# Designing a nanobody against RNA 2',3'-cyclic phosphodiesterase

How can a binder grip a surface where lysines and arginines lie among hydrophobic side chains? Burying greasy groups pays, but burying a charge without a partner costs energy. A nanobody faces this problem on RNA 2',3'-cyclic phosphodiesterase from Aquifex aeolicus.

Target: MKVVRAFVGFFTSKSINEVAERIKKEVDLKIMGKWVEPQNVHMTLQFLGDITEAQAIEVIKNLQEISKKNIPFRIKYKGLGVFPDVKRPRVLWIGVSEGANKLTNLAKEVARLNAKKGIIPKNSKNFVPHVTICRIKSYDRKTLNELLRKYRTVEFGEDEVNKIALISSTLTSVGPIYTVVEEFYLGG

Starting nanobody: QVQLVESGGGMVQPGGSLRLSCAASGFTFSYYDMSWVRRAPGKGPEWVSTIDSSGDYTSYADSVKGRFTISRDNAKNTLYLQMNSLKPEDTALYYCARDLGEWGYGTEFDHWGQGTQVTVSS

Structure prediction before any mutation:
């Protein structure tokens, strides 16, 4: 039985897709790791890990149901943050200001319906809306602290969240390749 | 079913060495970062070390840098921790943990083993 590595989410618009490259150049090797390429910049609502084809079918059914119950909404991208915290930064990300509550509610509904089908969420309780720009492997602490301070109130752009998708990933030697398995437009 | 089984703990004198192993099953091991976490008596969990999914990048808590080495063998689904120059303060129950990375949203680990006891005393 074939499994795929998958998540539920959507790709971001052009307005923020190149932020990772711009910040990578600004920090000039003082923050190193896997910087996200423009075509891979995305918002994750639920990471699924390894799922079977049967599980993927159930997720697709749930996403179709959810898409009928939700209308498109605006989000604004603001600020930089890290996970888990500034003492041990492993993920550098762009935050969400406007629309963060709607994203959180959407992620909770995705997780709830998938859990009913035995597709256990990978930690939906602590969901934080974010767009990853670098998976940090090493960093200069002064550079990171200054970066987070500089960008705390900076708005990077906005998006209309008008679709949700099941997206699979394939790891290659040059990074992940993401493929839309199925997507649904929000329309209520 | 995700399973993580630690082994290799024991009692050693200060300055001694131990090598811990963690056998992983029930998931695609090579897709996940992995960590060692320890819990001393009466204390909360303390992160020790992380290795990324490919094995190319490692990181260590300041308290163990230069003394501990994390490694992995993705063909054998096994995580290792080589512990040298052990100190009494390294005494703890050591856990192998599956690391969520960005998917944890600030919560780092979703599965833990039963742990293996390391005791450093004269």
């Amino acid at each position: 039985m074939k499994v795929v590595r998958a998540f539920v989410g959507f790709f971001t618009s052009k307005s923020i897709n190149e932020v990772a490259e711009r910040i990578k150049k600004e920090v000039d090797l003082k923050i190193m790791g896997k910087w996200v390429e423009p075509q891979n910049v995305h918002m994750t609502l639920q990471f699924l890990g390894d799922i079977t084809e049967a599980q993927a079918i159930e997720v697709i059914k749930n996403l179709q149901e959810i898409s009928k119950k939700n209308i498109p909404f605006r989000i604004k991208y603001k600020g930089l943050g890290v996970f888990p915290d500034v003492k041990r930064p492993r993920v550098l990300w762009i935050g969400v200001s406007e629309g963060a509550n709607k994203l959180t509610n959407l992620a909770k509904e995705v997780a709830r319906l998938n859990a009913k089908k035995g597709i256990i969420p990978k930690n939906s309780k602590n969901f934080v809306p974010h767009v990853t720009i670098c998976r940090i492997k090493s960093y200069d602490r002064k550079t990171l602290n200054e970066l987070l301070r500089k960008y705390r109130t900076v708005e990077f752009g906005e998006d209309e969240v008008n679709k949700i998708a099941l997206i699979s990933s394939t790891l290659t030697s040059v990074g992940p390749i993401y493929t839309v398995v199925e997507e649904f437009y929000l329309g209520g | 079913q995700v399973q993580l089984v630690e082994s290799g703990g024991g009692m050693v004198q200060p300055g001694g060495s131990l090598r811990l192993s963690c056998a992983a099953s029930g998931f695609t091991f090579s897709y996940y970062d992995m960590s060692w976490v320890r819990r001393a008596p009466g204390k909360g969990p303390e992160w020790v070390s992380t290795i990324d999914s490919s094995g190319d990048y490692t990181s260590y808590a300041d308290s163990v840098k230069g003394r501990f080495t994390i490694s992995r063998d993705n063909a054998k689904n096994t995580l290792y921790l080589q512990m040298n120059s052990l100190k009494p303060e390294d005494t703890a129950l050591y856990y192998c943990a599956r690391d969520l990375g960005e998917w944890g949203y600030g919560t780092e680990f979703d599965h833990w083993g039963q742990g293996t006891q390391v005791t450093v005393s004269s």

Nothing here is measured in a lab: both the structures and the effects come from computational prediction. Numbering runs sequentially along each chain, without an antibody scheme. Substitutions are made in the working design, the best binder so far, and the residues they contact belong to the target.

## Mutant 1: S59→Y/Y105→W/E108→D

Binder S59 in CDR2 has no steady contact. In CDR3, Y105 touches target F83, N126, F127, V128 and H130, while E108 touches P84 and forms salt bridges with R88 and R90. Does this mutant show enhanced predicted affinity?

Result: No, comparable, so the starting design stays. The pose shifts, Y59 hydrogen-bonds to the target's I136 backbone, W105 reaches T44, L45 and Q46, and D108 trades the salt bridges for hydrogen bonds along N123 to K125. Gains and losses may cancel.

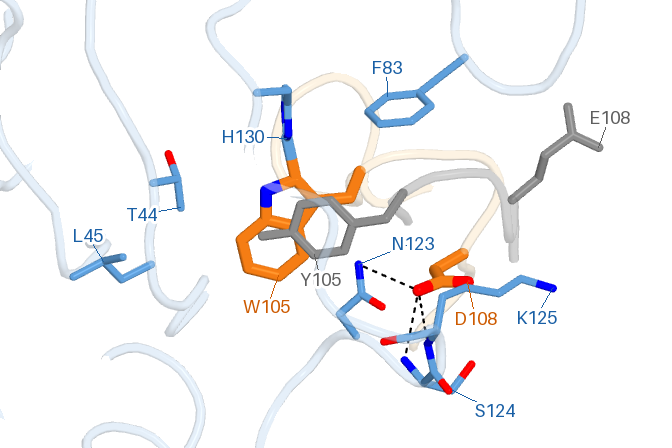
Y105→W/E108→D near target L45, F83 and N123, with old side chains gray, new ones orange and target residues blue. Throughout, dashed lines are the polar contacts of just the one model drawn; the discussion ignores those that don't recur across predictions.

## Mutant 2: Y57→W

Binder Y57 in CDR2 rests against target K137. What's the verdict on tryptophan here?

Result: Favourable. Predicted binding improves, and the substitution is kept. W57 touches target G33 and K34 as well as K137, so the broader ring probably covers more surface in this setting.

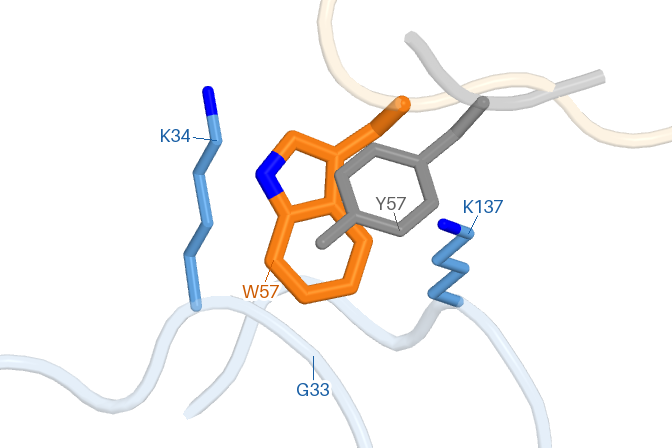
Y57→W beside target G33, K34 and K137.

## Mutant 3: W57→Y/L100→Q

Binder W57 covers target G33, K34 and K137, and L100 in CDR3 touches F47. Is this pair favourable for binding?

Result: It is predicted to be neutral, and is not kept. In a shifted pose, Y57 meets target M32, K137 and S138, while Q100 retains F47 and hydrogen-bonds through its backbone to R5. New contacts may offset the smaller ring.

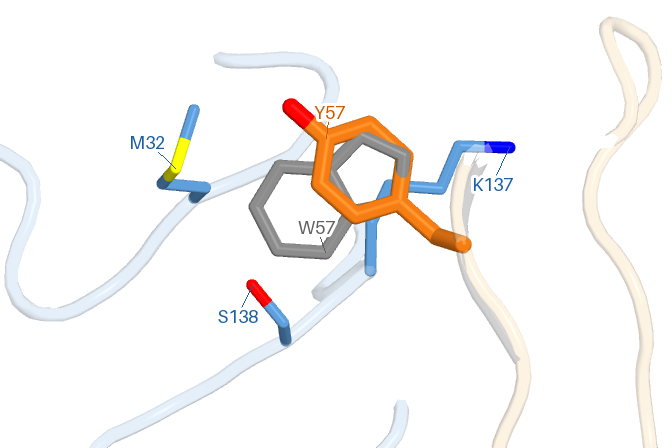
W57→Y near target M32, K137 and S138, with the old binder overlaid on the new pose.

## Mutant 4: S59→Y/W103→Y

Binder S59 lacks a steady partner, and W103 in CDR3 lies against target F7 and F47. Is the pair expected to enhance or reduce affinity?

Result: It is expected to enhance it, and both substitutions carry forward. Y59 hydrogen-bonds to the target's I136 backbone and touches K137, while Y103 meets T44 and F47. Tyrosine plausibly spans a gap that serine cannot, though neither substitution is tested alone.

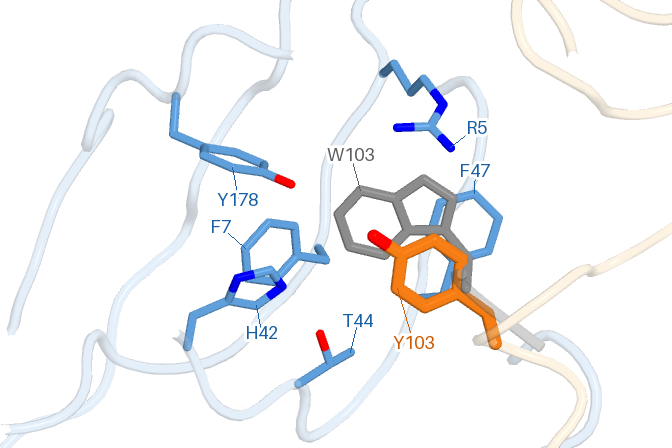
W103→Y near target F7, T44 and F47.

## Mutant 5: Y32→R/L100→W/G101→E/E102→Q

Binder Y32 in CDR1 touches target F47 and hydrogen-bonds to D50. In CDR3, L100 now meets target N123, G101 grazes R90 and E102 touches V91. Do these substitutions make the association less stable?

Result: Yes, the modelled association is far less stable, and none is kept. The binder docks differently, with R32 close to target R5. Repulsion may contribute, despite a salt bridge from E101 to target K34, but the effects cannot be separated.

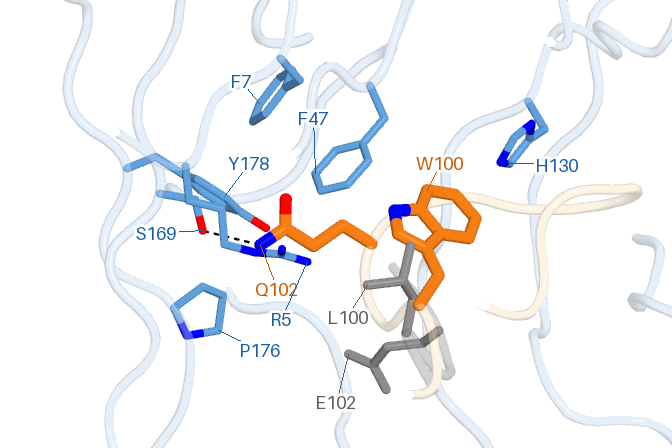
L100→W/E102→Q near target F47, S169 and Y178, with the old binder overlaid on the new pose.

## Mutant 6: Y31→M/T58→W/E102→T/E108→W

Binder Y31 in CDR1 lies against target V3, V4, R5 and D50, hydrogen-bonding to the V3 backbone. T58 in CDR2 brushes target K137, E102 touches V91, and E108 pairs with R88 and R90. Does this set loosen the binder's hold?

Result: Yes, the predicted hold is greatly reduced, and the set is dropped. The binder cannot be placed reliably, so new contacts are unknown. Removing acids beside a basic surface is one possible cause.

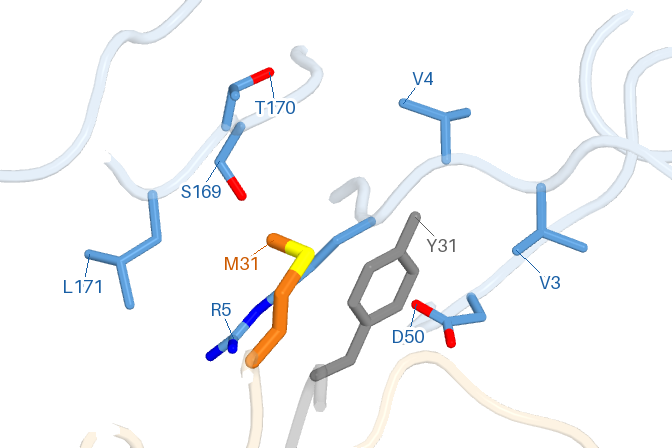
Y31→M with target V3, V4, R5 and D50.

## Mutant 7: W57→Y/G101→D/Y105→W

Binder W57 covers target G33, K34 and K137, G101 grazes R90, and Y105 sits among F83, F127 and H130. Is predicted affinity enhanced over the working design?

Result: No, greatly diminished, so the working design stands. In a different pose, D101 pairs with target K137 and W105 reaches F47. Replacing flexible glycine with an acid may redirect CDR3, as it may in mutant 5, but both mutants carry other substitutions.

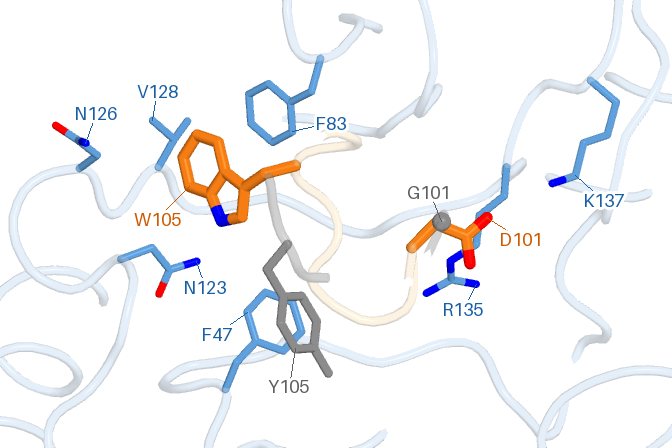
G101→D/Y105→W near target F47, R135 and K137, with the old binder overlaid on the new pose.

## Mutant 8: G101→A/Y105→W/E108→D

Binder G101 skims target R90, Y105 lies by F83 and F127, and E108 bridges R88 and R90. What's the verdict on this CDR3 trio?

Result: Probably unfavourable, with weaker predicted binding, and it is not kept. A101 touches target P84, W105 moves to Q46, F47 and N123, and D108 pairs only with R88. The shorter acid and relocated ring may give up more than they gain here.

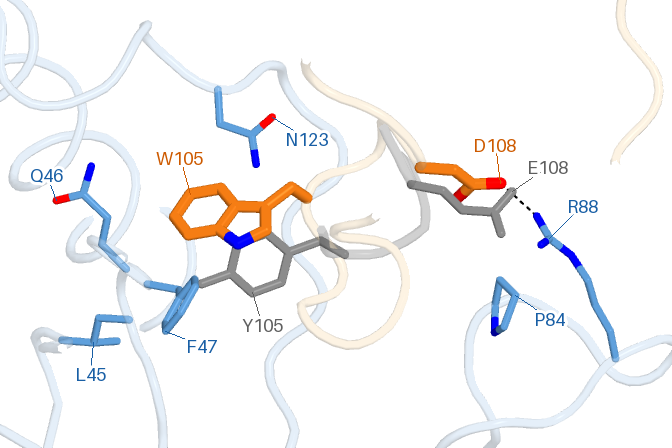
Y105→W/E108→D near target Q46, F47 and R88, with the old binder overlaid on the new pose.

## Mutant 9: W57→Y/L100→M/G101→S/Y105→W/E108→D

Binder W57 sits by target K34, L100 by N123, G101 near R90, Y105 by F83 and F127, and E108 by R88 and R90. Is changing them together favourable?

Result: Yes, predicted binding improves greatly, and this becomes the working design. Y57 hydrogen-bonds to the target's K34 backbone, M100 touches F47, S101 hydrogen-bonds to R90, and D108 pairs with R88. W105 lies against the target helix at A107, K108 and A111 and hydrogen-bonds to the L45 backbone.

Y57, W105 and D108 also occur in mutants that bring no gain, so M100 and S101 may help the loop seat differently. No single substitution can take the credit.

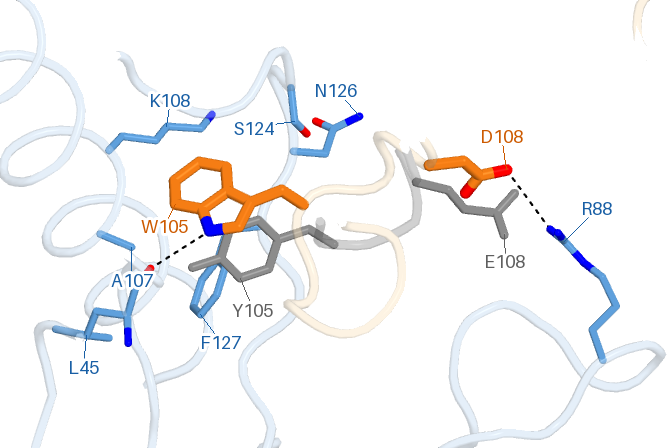
Y105→W/E108→D near target L45, R88, A107 and K108, with the old binder overlaid on the new pose.

## Mutant 10: S54→E/S101→A

Binder S54 in CDR2 has no lasting contact, while S101 touches target P84 and hydrogen-bonds to R90. Is this pair expected to enhance or reduce affinity?

Result: Neither effect is expected, and the pair is not kept. E54 touches target L171 but finds no salt bridge. A101 keeps target P84, and the lost hydrogen bond appears dispensable.

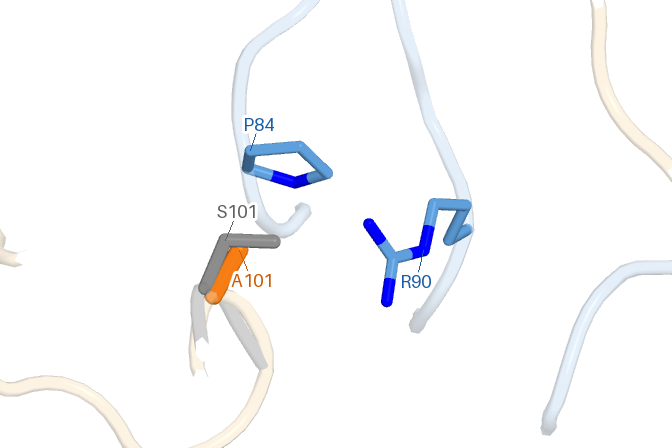
S101→A beside target P84 and R90.

## Mutant 11: F27→R/S101→A/T107→V

Binder F27 in CDR1 grazes target D50, S101 bonds to R90, and T107 in CDR3 touches N123. Does this set destabilise the association?

Result: Yes, predicted stability falls, so the working design stays. R27 and V107 keep the same neighbours, but A101 loses its bond to target R90, and binder T28 and Y31 lose hydrogen bonds to target D50 and R5, respectively. The phenylalanine may help shape CDR1.

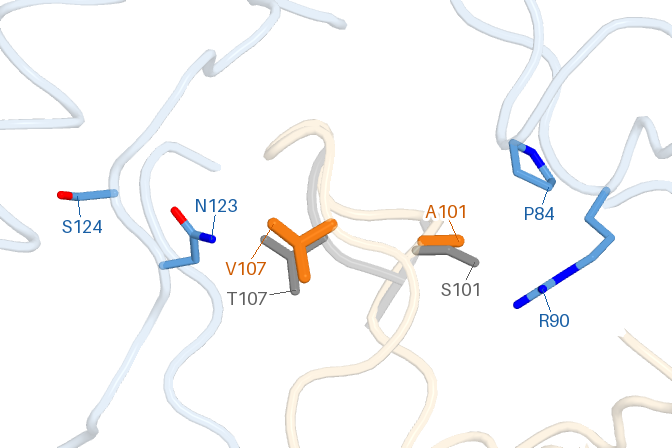
S101→A/T107→V near target P84, R90 and N123.

## Mutant 12: D33→E/S101→A

Binder D33 in CDR1 forms a salt bridge with target R135, and S101 bonds to R90. Does this pair reduce the binder's hold?

Result: No, the predicted hold is about the same, and neither substitution is kept. E33 reaches both target R90 and R135, while A101 retains only P84. The extra salt bridge brings no evident net benefit.

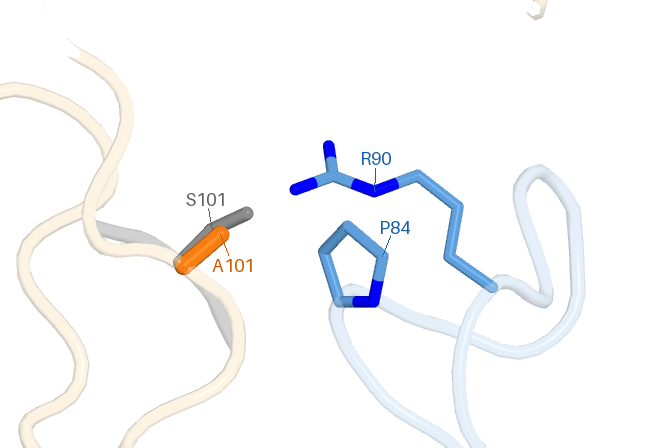
S101→A with target P84 and R90.

## Mutant 13: Y59→W/S101→A

Binder Y59 rests on target R90 and hydrogen-bonds to the I136 backbone, while S101 contacts P84 and R90. Does this mutant show enhanced predicted affinity?

Result: No, sharply diminished, and it is dropped. The pose shifts, A101 makes only glancing contacts, and W59 keeps target R90 but loses the backbone bond. Since mutants 10 and 12 tolerate A101, tryptophan's bulk and missing hydroxyl are the likelier causes.

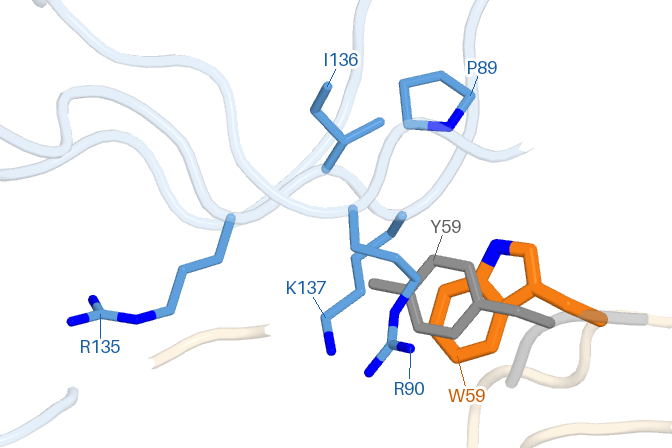
Y59→W near target R90, R135 and I136.

## Mutant 14: T50→D/S101→A

Binder T50 in CDR2 lies against target R90, and both it and S101 hydrogen-bond to that arginine. What's the verdict on this pair?

Result: Unfavourable, with far weaker predicted binding, so it is not kept. Binder D50 forms salt bridges with target R88 and R90, but the pose changes and A101 moves to target R135 and L171. The added charge may disrupt how the binder's other acids share the arginines.

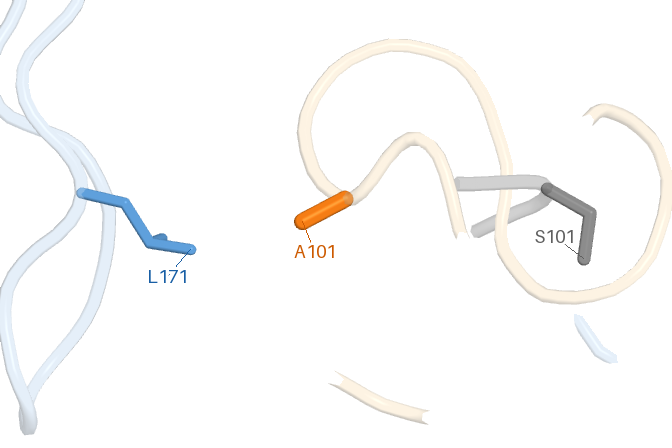
S101→A beside target L171, with the old binder overlaid on the new pose.

## What this target wants from a binder

Mutant 9 is the best overall, with far better predicted binding than the start. Its net substitutions are S59→Y/L100→M/G101→S/W103→Y/Y105→W/E108→D.

Final nanobody: QVQLVESGGGMVQPGGSLRLSCAASGFTFSYYDMSWVRRAPGKGPEWVSTIDSSGDYTYYADSVKGRFTISRDNAKNTLYLQMNSLKPEDTALYYCARDMSEYGWGTDFDHWGQGTQVTVSS

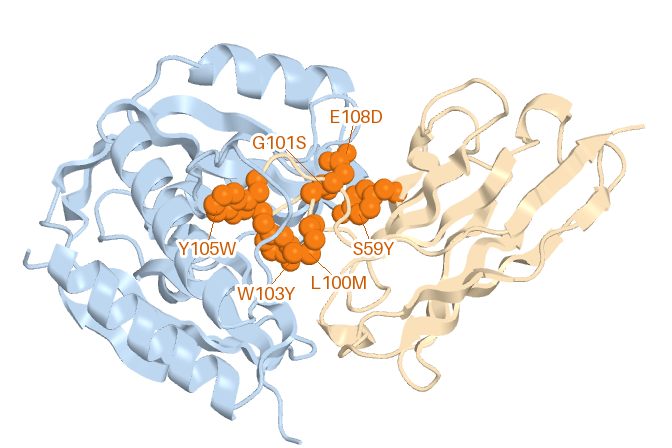
The final complex, with the target pale blue, the binder pale orange and side chains that differ from the start as orange spheres.

The predictions favour well-placed acids facing the target's arginines: binder D33 with R135, D99 with R90, E102 with both, and D108 with R88. They also favour aromatic residues that combine surface contact with hydrogen bonds to the target backbone: binder Y57 at K34, Y59 at I136 and W105 at L45. Binder Y32, M100 and Y103 give target F47 hydrophobic company, while T28, Y31 and Y32 hold the region around target D50.

Binder position 101 suits a small, uncharged residue, and W105 appears useful only with compatible neighbours. Judging from combined substitutions, the predictions disfavour acids at binder positions 50 and 101, arginine at 27 or 32, and tryptophan at 59. An extra salt bridge seems worth little if it displaces the rest of the interface.